# A nanobody against an HTH cro/C1-type domain-containing protein

The target was an HTH cro/C1-type domain-containing protein from Actinomycetes.

Target sequence: MDTTDQYTQEEIPLSPKGIGTWVRKRRQTLSITQQELATSTNVSRQAIARLEKGSPDVRLSTALDAIQALRGQGNGA

Starting nanobody, numbered sequentially along the chain: DVQLQASGGGSVQAGGSLRLSCVASQNALSVEYMGWYRQVPGSQRERVALISEAFIILAGSVEGRFTISRDNAKNSIYLQMNNLKPEDSAVYYCRAEIGRLYWGQGTQVTVSS

Here is the predicted structure of the unmutated complex.
Amino acid sequence: MDTTDQYTQEEIPLSPKGIGTWVRKRRQTLSITQQELATSTNVSRQAIARLEKGSPDVRLSTALDAIQALRGQGNGA
Amino acid sequence: DVQLQASGGGSVQAGGSLRLSCVASQNALSVEYMGWYRQVPGSQRERVALISEAFIILAGSVEGRFTISRDNAKNSIYLQMNNLKPEDSAVYYCRAEIGRLYWGQGTQVTVSS
């Protein structure tokens, strides 16, 4: 009990800004850099930065792959 | 509630090796990330290594020297630390996401030159 710190997972809002905020917060909670997430999802760091800002031009596959990587799941696509 | 039991810390000379173990008290029914963080007094905890079913992420400062592995049947992760340096001295904490976030008790690693 005392070794449990807090719940860290939140529901993902279904909007570009909501997804971007969730991705940034989750990445920071794990202490993962944008570059490490980009490497894990086979995209550029700039694509991750645009995703985190809620850019509407981010590919859906990039967003889904980032979410799955941040959840530890690699079989998104 | 899940308890995380970390072990394997100790004192070694620079260039030496240690192996940390972290055992979760129940089966890993939901397996997101487990990992190791470290902290020196006066600093924030620093992520050393993360492992999930699909990913391994190592801090750049330990890449090539540390290896993280996982044994799901034993609900355990391990951190093999080779070529240890004085700057690796810290309290190492195991962290796991098993439905929610859990931290283990720290284990001290001290590397002397």
């Amino acid at each position: 009990m005392d070794t449990t710190d807090q719940y860290t997972q939140e529901e993902i809002p279904l909007s570009p800004k909501g997804i971007g905020t969730w991705v940034r917060k989750r990445r920071q909670t794990l202490s993962i850099t944008q570059q490490e997430l980009a490497t894990s999802t086979n995209v550029s760091r700039q694509a991750i930065a645009r995703l985190e800002k809620g850019s509407p031009d981010v590919r859906l596959s990039t967003a889904l792959d980032a979410i799955q990587a941040l959840r530890g799941q690699g079989n998104g696509a | 509630d899940v308890q995380l039991q970390a072990s394997g810390g100790g004192s070694v000379q620079a260039g030496g090796s240690l192996r940390l173990s972290c055992v979760a008290s129940q089966n890993a029914l939901s397996v997101e990330y487990m990992g190791w963080y470290r902290q020196v007094p006066g600093s924030q905890r620093e992520r050393v290594a993360l492992i999930s079913e699909a990913f391994i992420i190592l801090a750049g400062s330990v890449e090539g020297r540390f290896t993280i592995s996982r044994d799901n049947a034993k609900n355990s992760i391990y951190l093999q630390m080779n070529n240890l340096k004085p700057e690796d001295s810290a309290v190492y904490y195991c962290r796991a996401e098993i439905g929610r976030l859990y931290w283990g008790q720290g284990t001290q690693v001290t590397v002397s030159s």

All structures and binding effects described here were inferred by computation, and none was observed in an experiment.

## CDR3, CDR1 and the target's helices

The first step swapped binder Leu101 to Phe in CDR3, where the leucine only grazed target Asp5 and Gln6. On the prediction, I'd call this a winner for binding, and it became the working design. The ring lay against target Thr29 and Leu30, probably covering helix surface that leucine had left exposed.

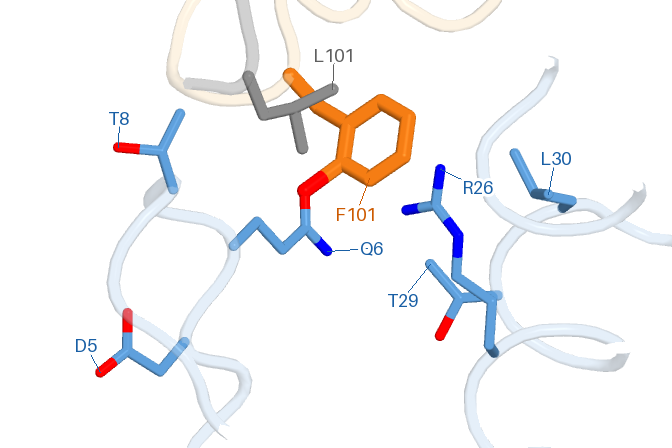
Binder Leu101 to Phe near target Thr29 and Leu30, with the old side chain gray, the new one orange and target residues blue. Throughout, dashed lines are the polar contacts of just the one model drawn; a bond that most other predictions lack is treated as absent in the text.

Next came binder Tyr33 to Phe in CDR1. The tyrosine rested on target Leu30, Leu70 and Gly72 and hydrogen-bonded to the backbone of Ala69. The variant was predicted to engage the target about as strongly as the working design, and was not kept. Phenylalanine lost the hydrogen bond but held the other contacts and added target Arg71, suggesting that the ring mattered more than its hydroxyl.

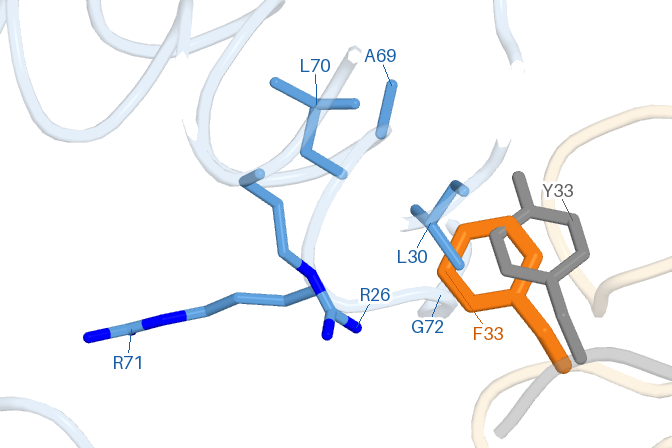
Binder Tyr33 to Phe beside target Leu30, Ala69 and Leu70.

Step 3 paired binder Tyr33 to Arg, at that same patch, with Ile57 to Met in CDR2, where the isoleucine lay against target Ile32 and Glu36. Predicted association was heavily disfavored relative to the working design. No reliable bound arrangement emerged. A charge between the target's leucines was plausibly costly, although the methionine could also have contributed.

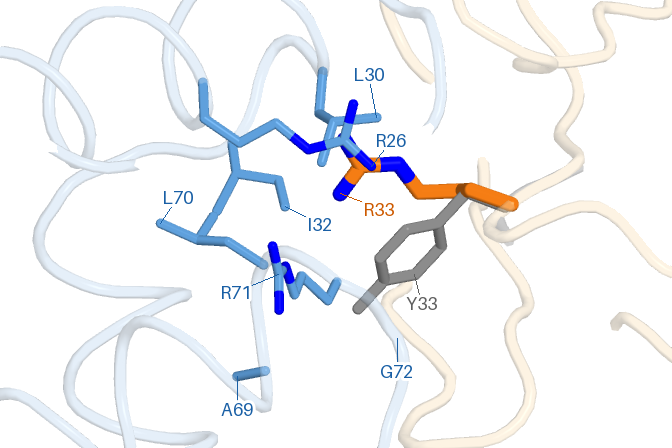
Binder Tyr33 to Arg, laid onto the earlier design's pose, near target Leu30 and Leu70.

## CDR2 and CDR3 along the target's loops

Step 4 swapped binder Glu53 to Asp and Phe55 to Ile. The glutamate skimmed target Gly72, while the phenylalanine covered Ser40, Ala69, Gly72 and Gln73. Predicted recognition of the target was better, and both swaps entered the working design.

Binder Asp53 made a backbone-to-backbone hydrogen bond with target Gly72 and leaned on Gln73, while binder Ile55 kept to target Ser40 and Ala69. Farther away, binder Gly99 gained a backbone bond to target Thr8. The smaller side chains may have let the binder settle closer, but neither could be credited alone.

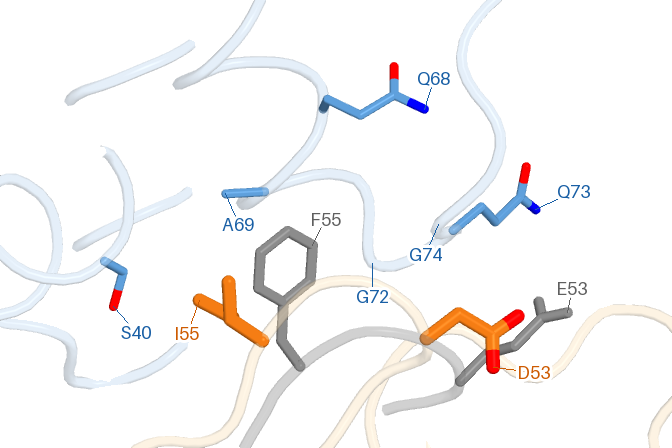
Binder Phe55 to Ile and Glu53 to Asp near target Ser40, Ala69, Gly72 and Gln73.

Binder Ser52 to Gln was then tried with Arg100 to Val. The serine sat against target Gly72, and the arginine lay along target Asp5, Gln6 and Tyr7. The modelled complex appeared far less stable than the working design's and had no dependable pose. Glutamine may have crowded Gly72, or valine may have been too short to follow the target's N-terminal loop.

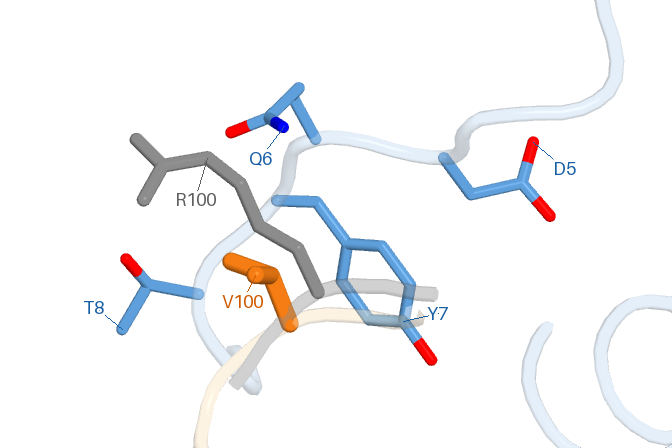
Binder Arg100 to Val beside target Asp5, Gln6 and Tyr7.

Step 6 combined binder Glu97 to Tyr with Phe101 to Asn. The glutamate hydrogen-bonded to target Thr8 and formed a salt bridge with Arg26, and the phenylalanine touched target Thr8, Thr29 and Leu30. I'd call the pair a heavy loser for predicted binding. The binder could not be placed with confidence, perhaps because it had given up both a complementary charge and a nonpolar ring.

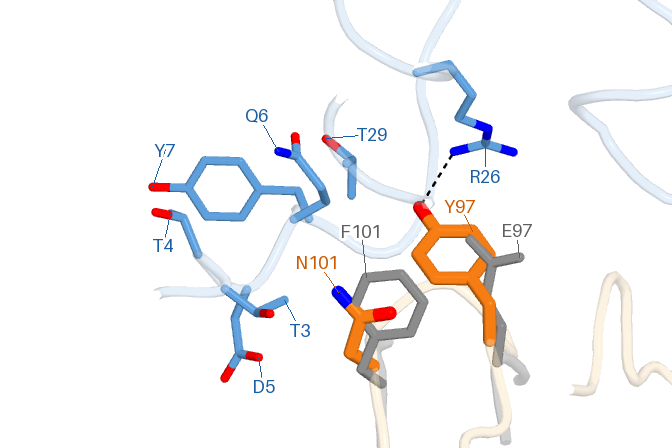
Binder Glu97 to Tyr and Phe101 to Asn near target Tyr7, Arg26 and Thr29.

Step 7 swapped binder Arg100 to Lys, along target Asp5 to Tyr7, and binder Phe101 to Tyr, against target Thr8, Thr29 and Leu30. The variant was predicted to engage the target far less strongly than the working design. Its pose was too uncertain to explain why. Lysine lacks arginine's flat guanidinium group and tyrosine adds a hydroxyl needing room and a partner, so either conservative swap could have mattered.

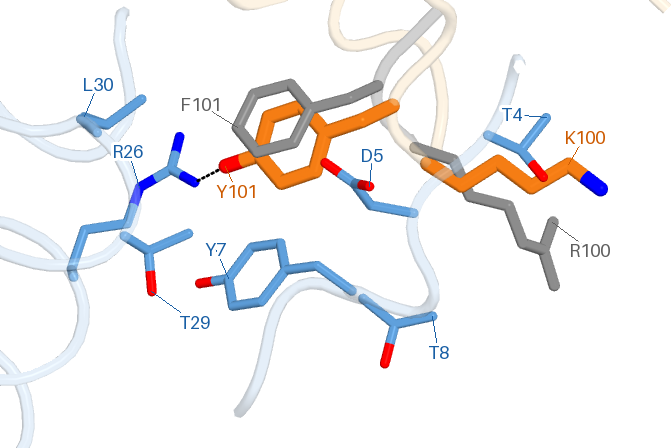
Binder Phe101 to Tyr and Arg100 to Lys near target Tyr7, Thr8, Thr29 and Leu30.

Step 8 swapped binder Ser52 to Asn, against target Gly72, and binder Leu58 to Ile, which had only glancing contact with target Glu36. Computed association was strongly disfavored. Asparagine gained a hydrogen bond to the backbone of target Ala69, and isoleucine stayed peripheral. However, target Gly72 lost its backbone bond with binder Asp53 and its contact with binder Tyr33, so the new bond may have come at the expense of the surrounding fit.

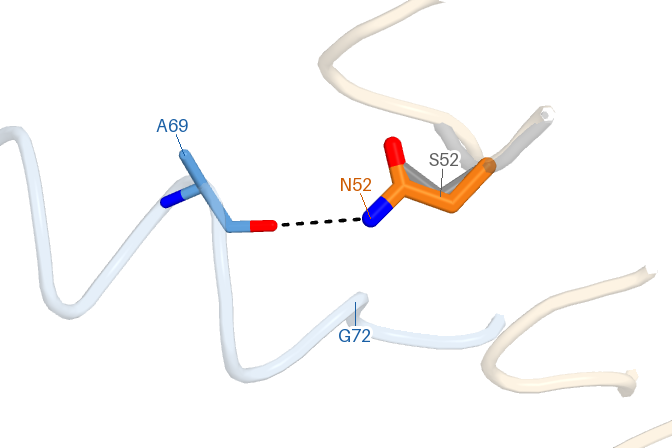
Binder Ser52 to Asn beside target Ala69 and Gly72.

## The two sides of target Leu30

Step 9 combined binder Tyr33 to Phe with Phe101 to Leu. Both old rings touched target Leu30, with the tyrosine also reaching Leu70, Gly72 and the Ala69 backbone, and the phenylalanine reaching Thr8 and Thr29. Predicted recognition was much poorer. Binder Phe33 kept the nonpolar contacts, but Leu101 merely brushed target Thr8. Since Tyr33 to Phe alone had been neutral, the loss of ring 101 was the likelier cause, mirroring the first step.

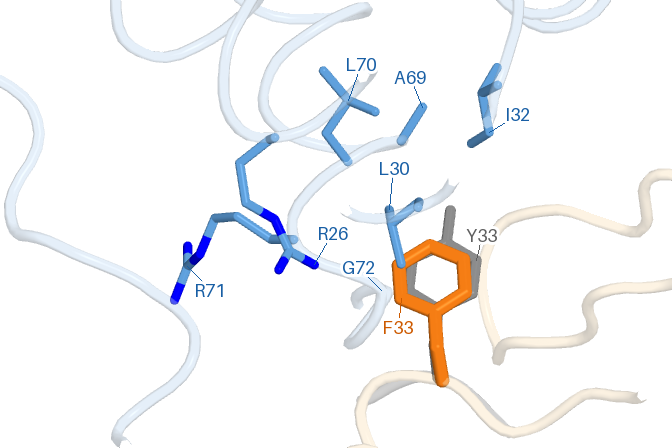
Binder Tyr33 to Phe among target Leu30, Leu70 and Gly72.

Step 10 paired binder Tyr33 to Phe, at the same site, with Met34 to Leu, whose methionine had no consistent target contact. The modelled complex appeared more stable, and this became the working design. Binder Phe33 rested on target Leu30, Leu70 and Gly72, Leu34 stayed off the target, and binder Ile55 lost touch with target Ser40. The contacts did not explain the gain. Leucine may have helped support CDR1 from within, but it was never tested alone.

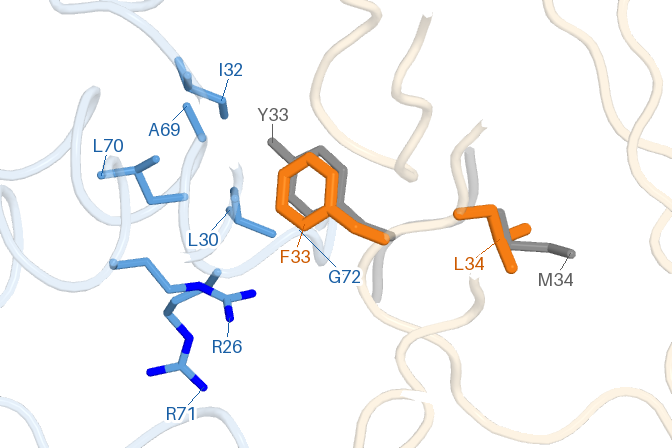
Binder Tyr33 to Phe and Met34 to Leu, with target Leu30, Leu70 and Gly72.

## The rim of the interface

Step 11 swapped binder Glu32 to Ser and Ala54 to Leu. The glutamate lightly touched target Gln9, Arg26 and Arg71 through Gln73, and the alanine skimmed target Gln68, Ala69 and Gly72. I'd call the pair neutral for predicted binding, and the working design stayed unchanged. Serine hydrogen-bonded to target Gln9 and leucine reached Gln68 and Gly74, but such contacts at the edge may have been worth little.

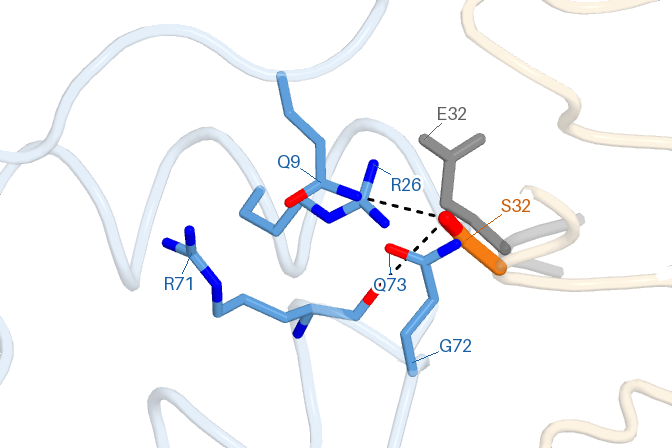
Binder Glu32 to Ser near target Gln9, Arg26 and Arg71.

Binder Ala54 to Leu was next tried with Leu58 to Pro, replacing light contacts around target Ala69 and Glu36, respectively. The variant was predicted to engage the target less strongly than the working design. Leucine again reached target Gln68 and Gly74 and proline remained marginal, but binder Asp53 lost its backbone bond to target Gly72. Proline restricts the backbone and may have shifted CDR2.

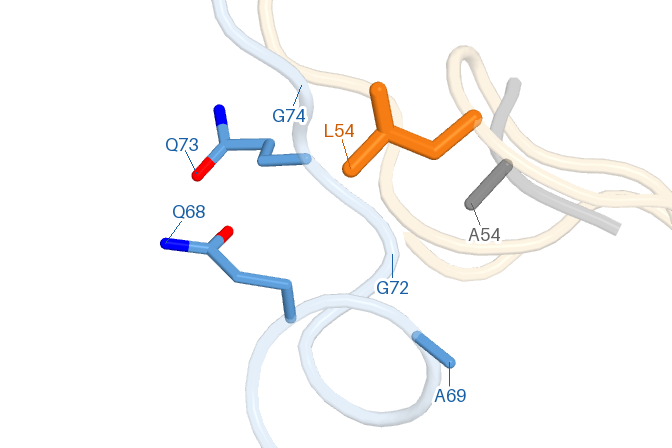
Binder Ala54 to Leu near target Gln68 and Gly74.

Step 13 joined binder Glu32 to Ser, at its loose site near target Gln9 and Arg26, with binder Ile98 to Leu, which had no lasting target contact. Predicted association was strongly disfavored. Neither new residue made a firm contact, and binder Glu97 and Gly99 lost their hydrogen bonds to target Thr8. The branched isoleucine between them may have held CDR3 in shape.

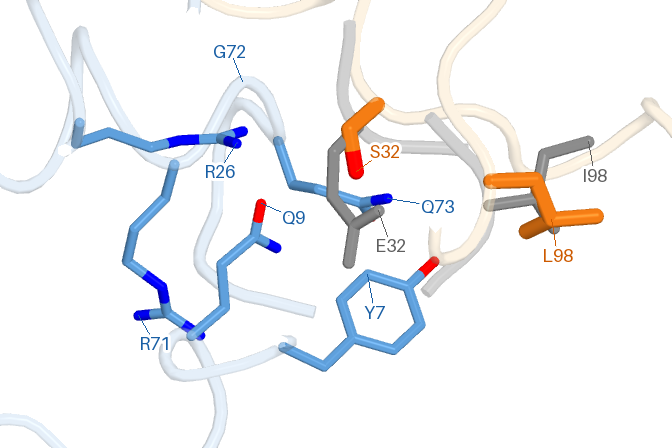
Binder Glu32 to Ser and Ile98 to Leu, with target Tyr7, Gln9 and Arg26.

Step 14 tried binder Glu32 to Ser at that loose site with Val31 to Met, where the valine made no regular target contact. Predicted recognition was poorer. Methionine stayed off the target, serine only skimmed it, and binder Leu50 lost contact with target Leu30. An indirect change in CDR1 was possible, though the contacts offered no clear explanation.

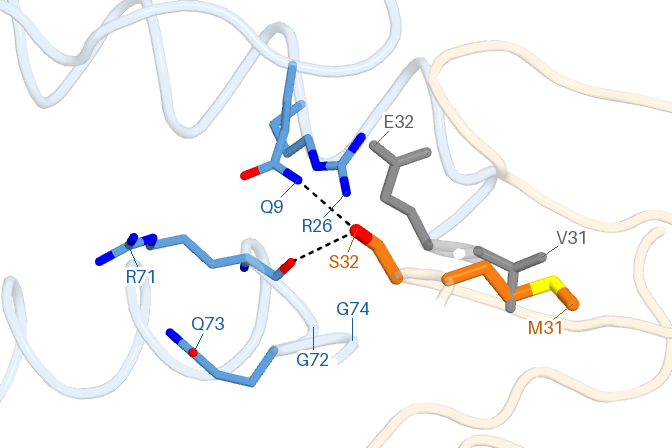
Binder Glu32 to Ser and Val31 to Met, with target Gln9, Arg26 and Arg71.

## The central patch and its neighboring backbone

Step 15 swapped binder Leu50 to Trp and Phe101 to Arg. The leucine lay on target Leu30 and Ile32, and the phenylalanine on target Thr8, Thr29 and Leu30. The modelled complex appeared far less stable. Tryptophan kept leucine's contacts and hydrogen-bonded to the target's Leu30 backbone, but arginine only grazed Thr29, and binder Glu97 and Gly99 lost hydrogen bonds to target Thr8. Losing the ring at 101 probably hurt again, although tryptophan's bulk may have contributed.

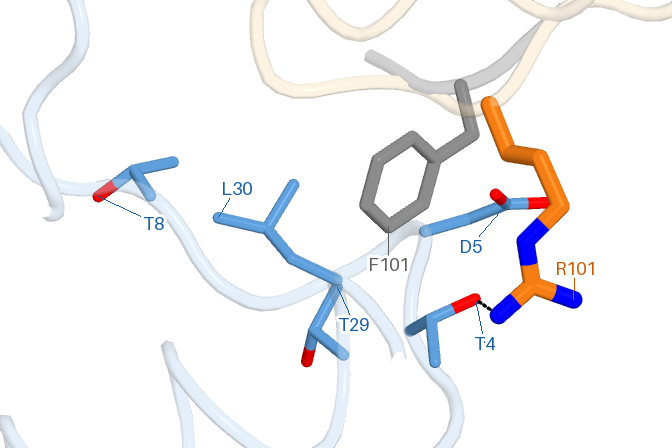
Binder Phe101 to Arg near target Thr8, Thr29 and Leu30.

Step 16 combined binder Ile55 to Gln with Gly99 to Arg. The isoleucine rested on target Ala69, and the glycine's backbone hydrogen-bonded to target Thr8. I'd call this pair a heavy loser for computed binding. Glutamine hydrogen-bonded to target Ser40 and the Ala69 backbone, and arginine preserved the Thr8 bonds, so the contacts did not explain the loss. Removing water from a polar group, or straining a turn suited to glycine, were possible costs.

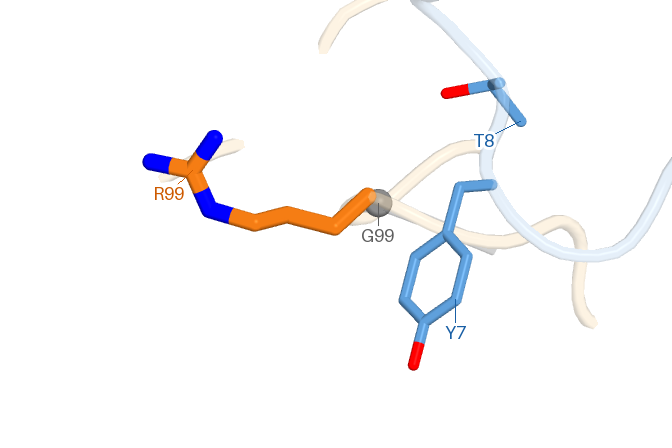
Binder Gly99 to Arg beside target Tyr7 and Thr8.

Step 17 swapped binder Glu32 to Asn, loosely placed near target Arg26 and Arg71, and binder Ser52 to Tyr, against target Gly72. The variant was predicted to engage the target far less strongly than the working design. No credible pose emerged. Tyrosine may have been too bulky for serine's place, though asparagine's effect could not be separated.

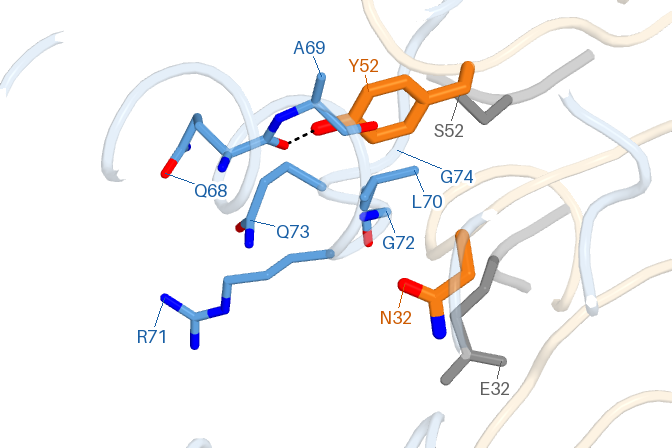
Binder Glu32 to Asn and Ser52 to Tyr near target Ala69, Arg71 and Gly72.

Step 18 paired binder Leu50 to Arg, on target Leu30 and Ile32, with binder Ser52 to Ala, at target Gly72. Predicted association was heavily disfavored, and the binding arrangement was unresolved. Arginine would have put a charge on a nonpolar patch. Alanine could hardly have crowded its site, but the serine hydroxyl may have mattered too.

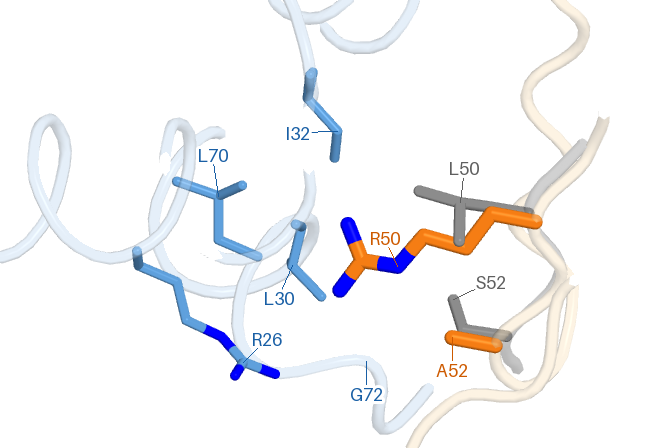
Binder Leu50 to Arg and Ser52 to Ala, laid onto the earlier design's pose, near target Leu30, Ile32 and Gly72.

Step 19 swapped binder Phe33 to Ile, where the ring lay on target Leu30, Leu70 and Gly72. Predicted recognition was poorer. Isoleucine kept Leu30 and Gly72 but exchanged Leu70 for Arg71. Binder Leu50 also left target Leu30, and binder Asp53 lost its bond to target Gly72. Nonpolar character alone seemed insufficient without a ring's reach and flat shape.

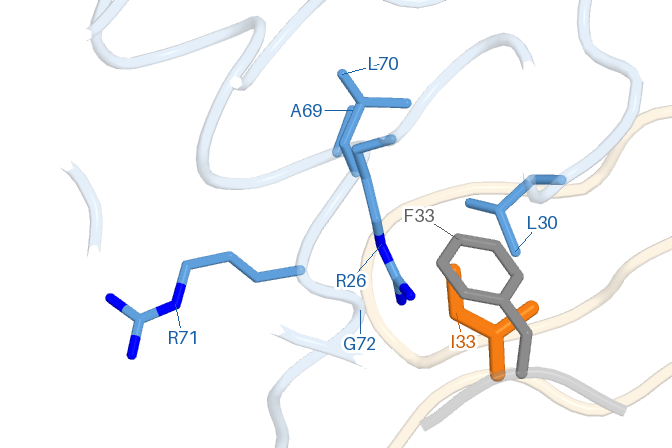
Binder Phe33 to Ile among target Leu30, Leu70, Arg71 and Gly72.

## What the target wants from a binder

The best design came from step 10 and carried Tyr33 to Phe, Met34 to Leu, Glu53 to Asp, Phe55 to Ile and Leu101 to Phe. It was predicted to bind far better than the starting nanobody, with a confidently modelled interface.

Final sequence: DVQLQASGGGSVQAGGSLRLSCVASQNALSVEFLGWYRQVPGSQRERVALISDAIIILAGSVEGRFTISRDNAKNSIYLQMNNLKPEDSAVYYCRAEIGRFYWGQGTQVTVSS

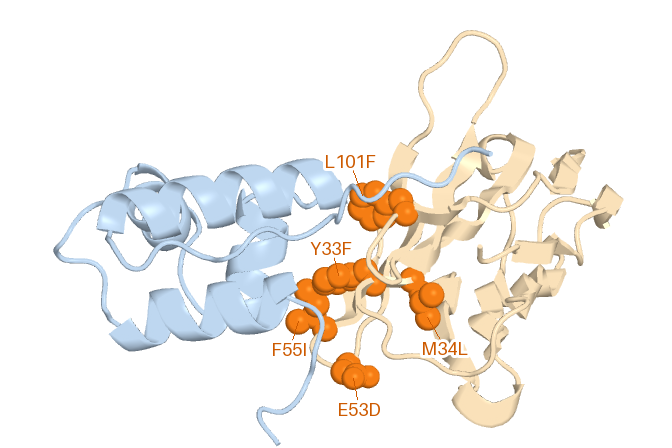
The whole final complex, with the target pale blue, the binder pale orange and side chains that differ from the start as orange spheres.

The predictions favored nonpolar side chains around target Leu30: phenylalanine at binder 101, an aromatic ring at 33 reaching target Leu70, and leucine at 50 reaching target Ile32. Single swaps supported the two rings, while most other preferences rested on paired swaps and were less certain.

In CDR2, the favored binder had Ser52 and Asp53 against target Gly72, Ile55 on target Ala69 and Ile57 on target Ile32. In CDR3, it had Glu97 paired with target Arg26, Glu97 and Gly99 bonded to target Thr8, and Arg100 along target Gln6 and Tyr7. Framework Arg47, never varied, formed a salt bridge with target Glu36.

The predictions argued against charges on the nonpolar patch, against replacing binder Phe101 or Ser52, and against swaps that disturbed the hydrogen bonds to target Thr8 and Gly72, even from positions off the interface. Extra rim contacts and new side-chain hydrogen bonds did not by themselves signal better predicted binding.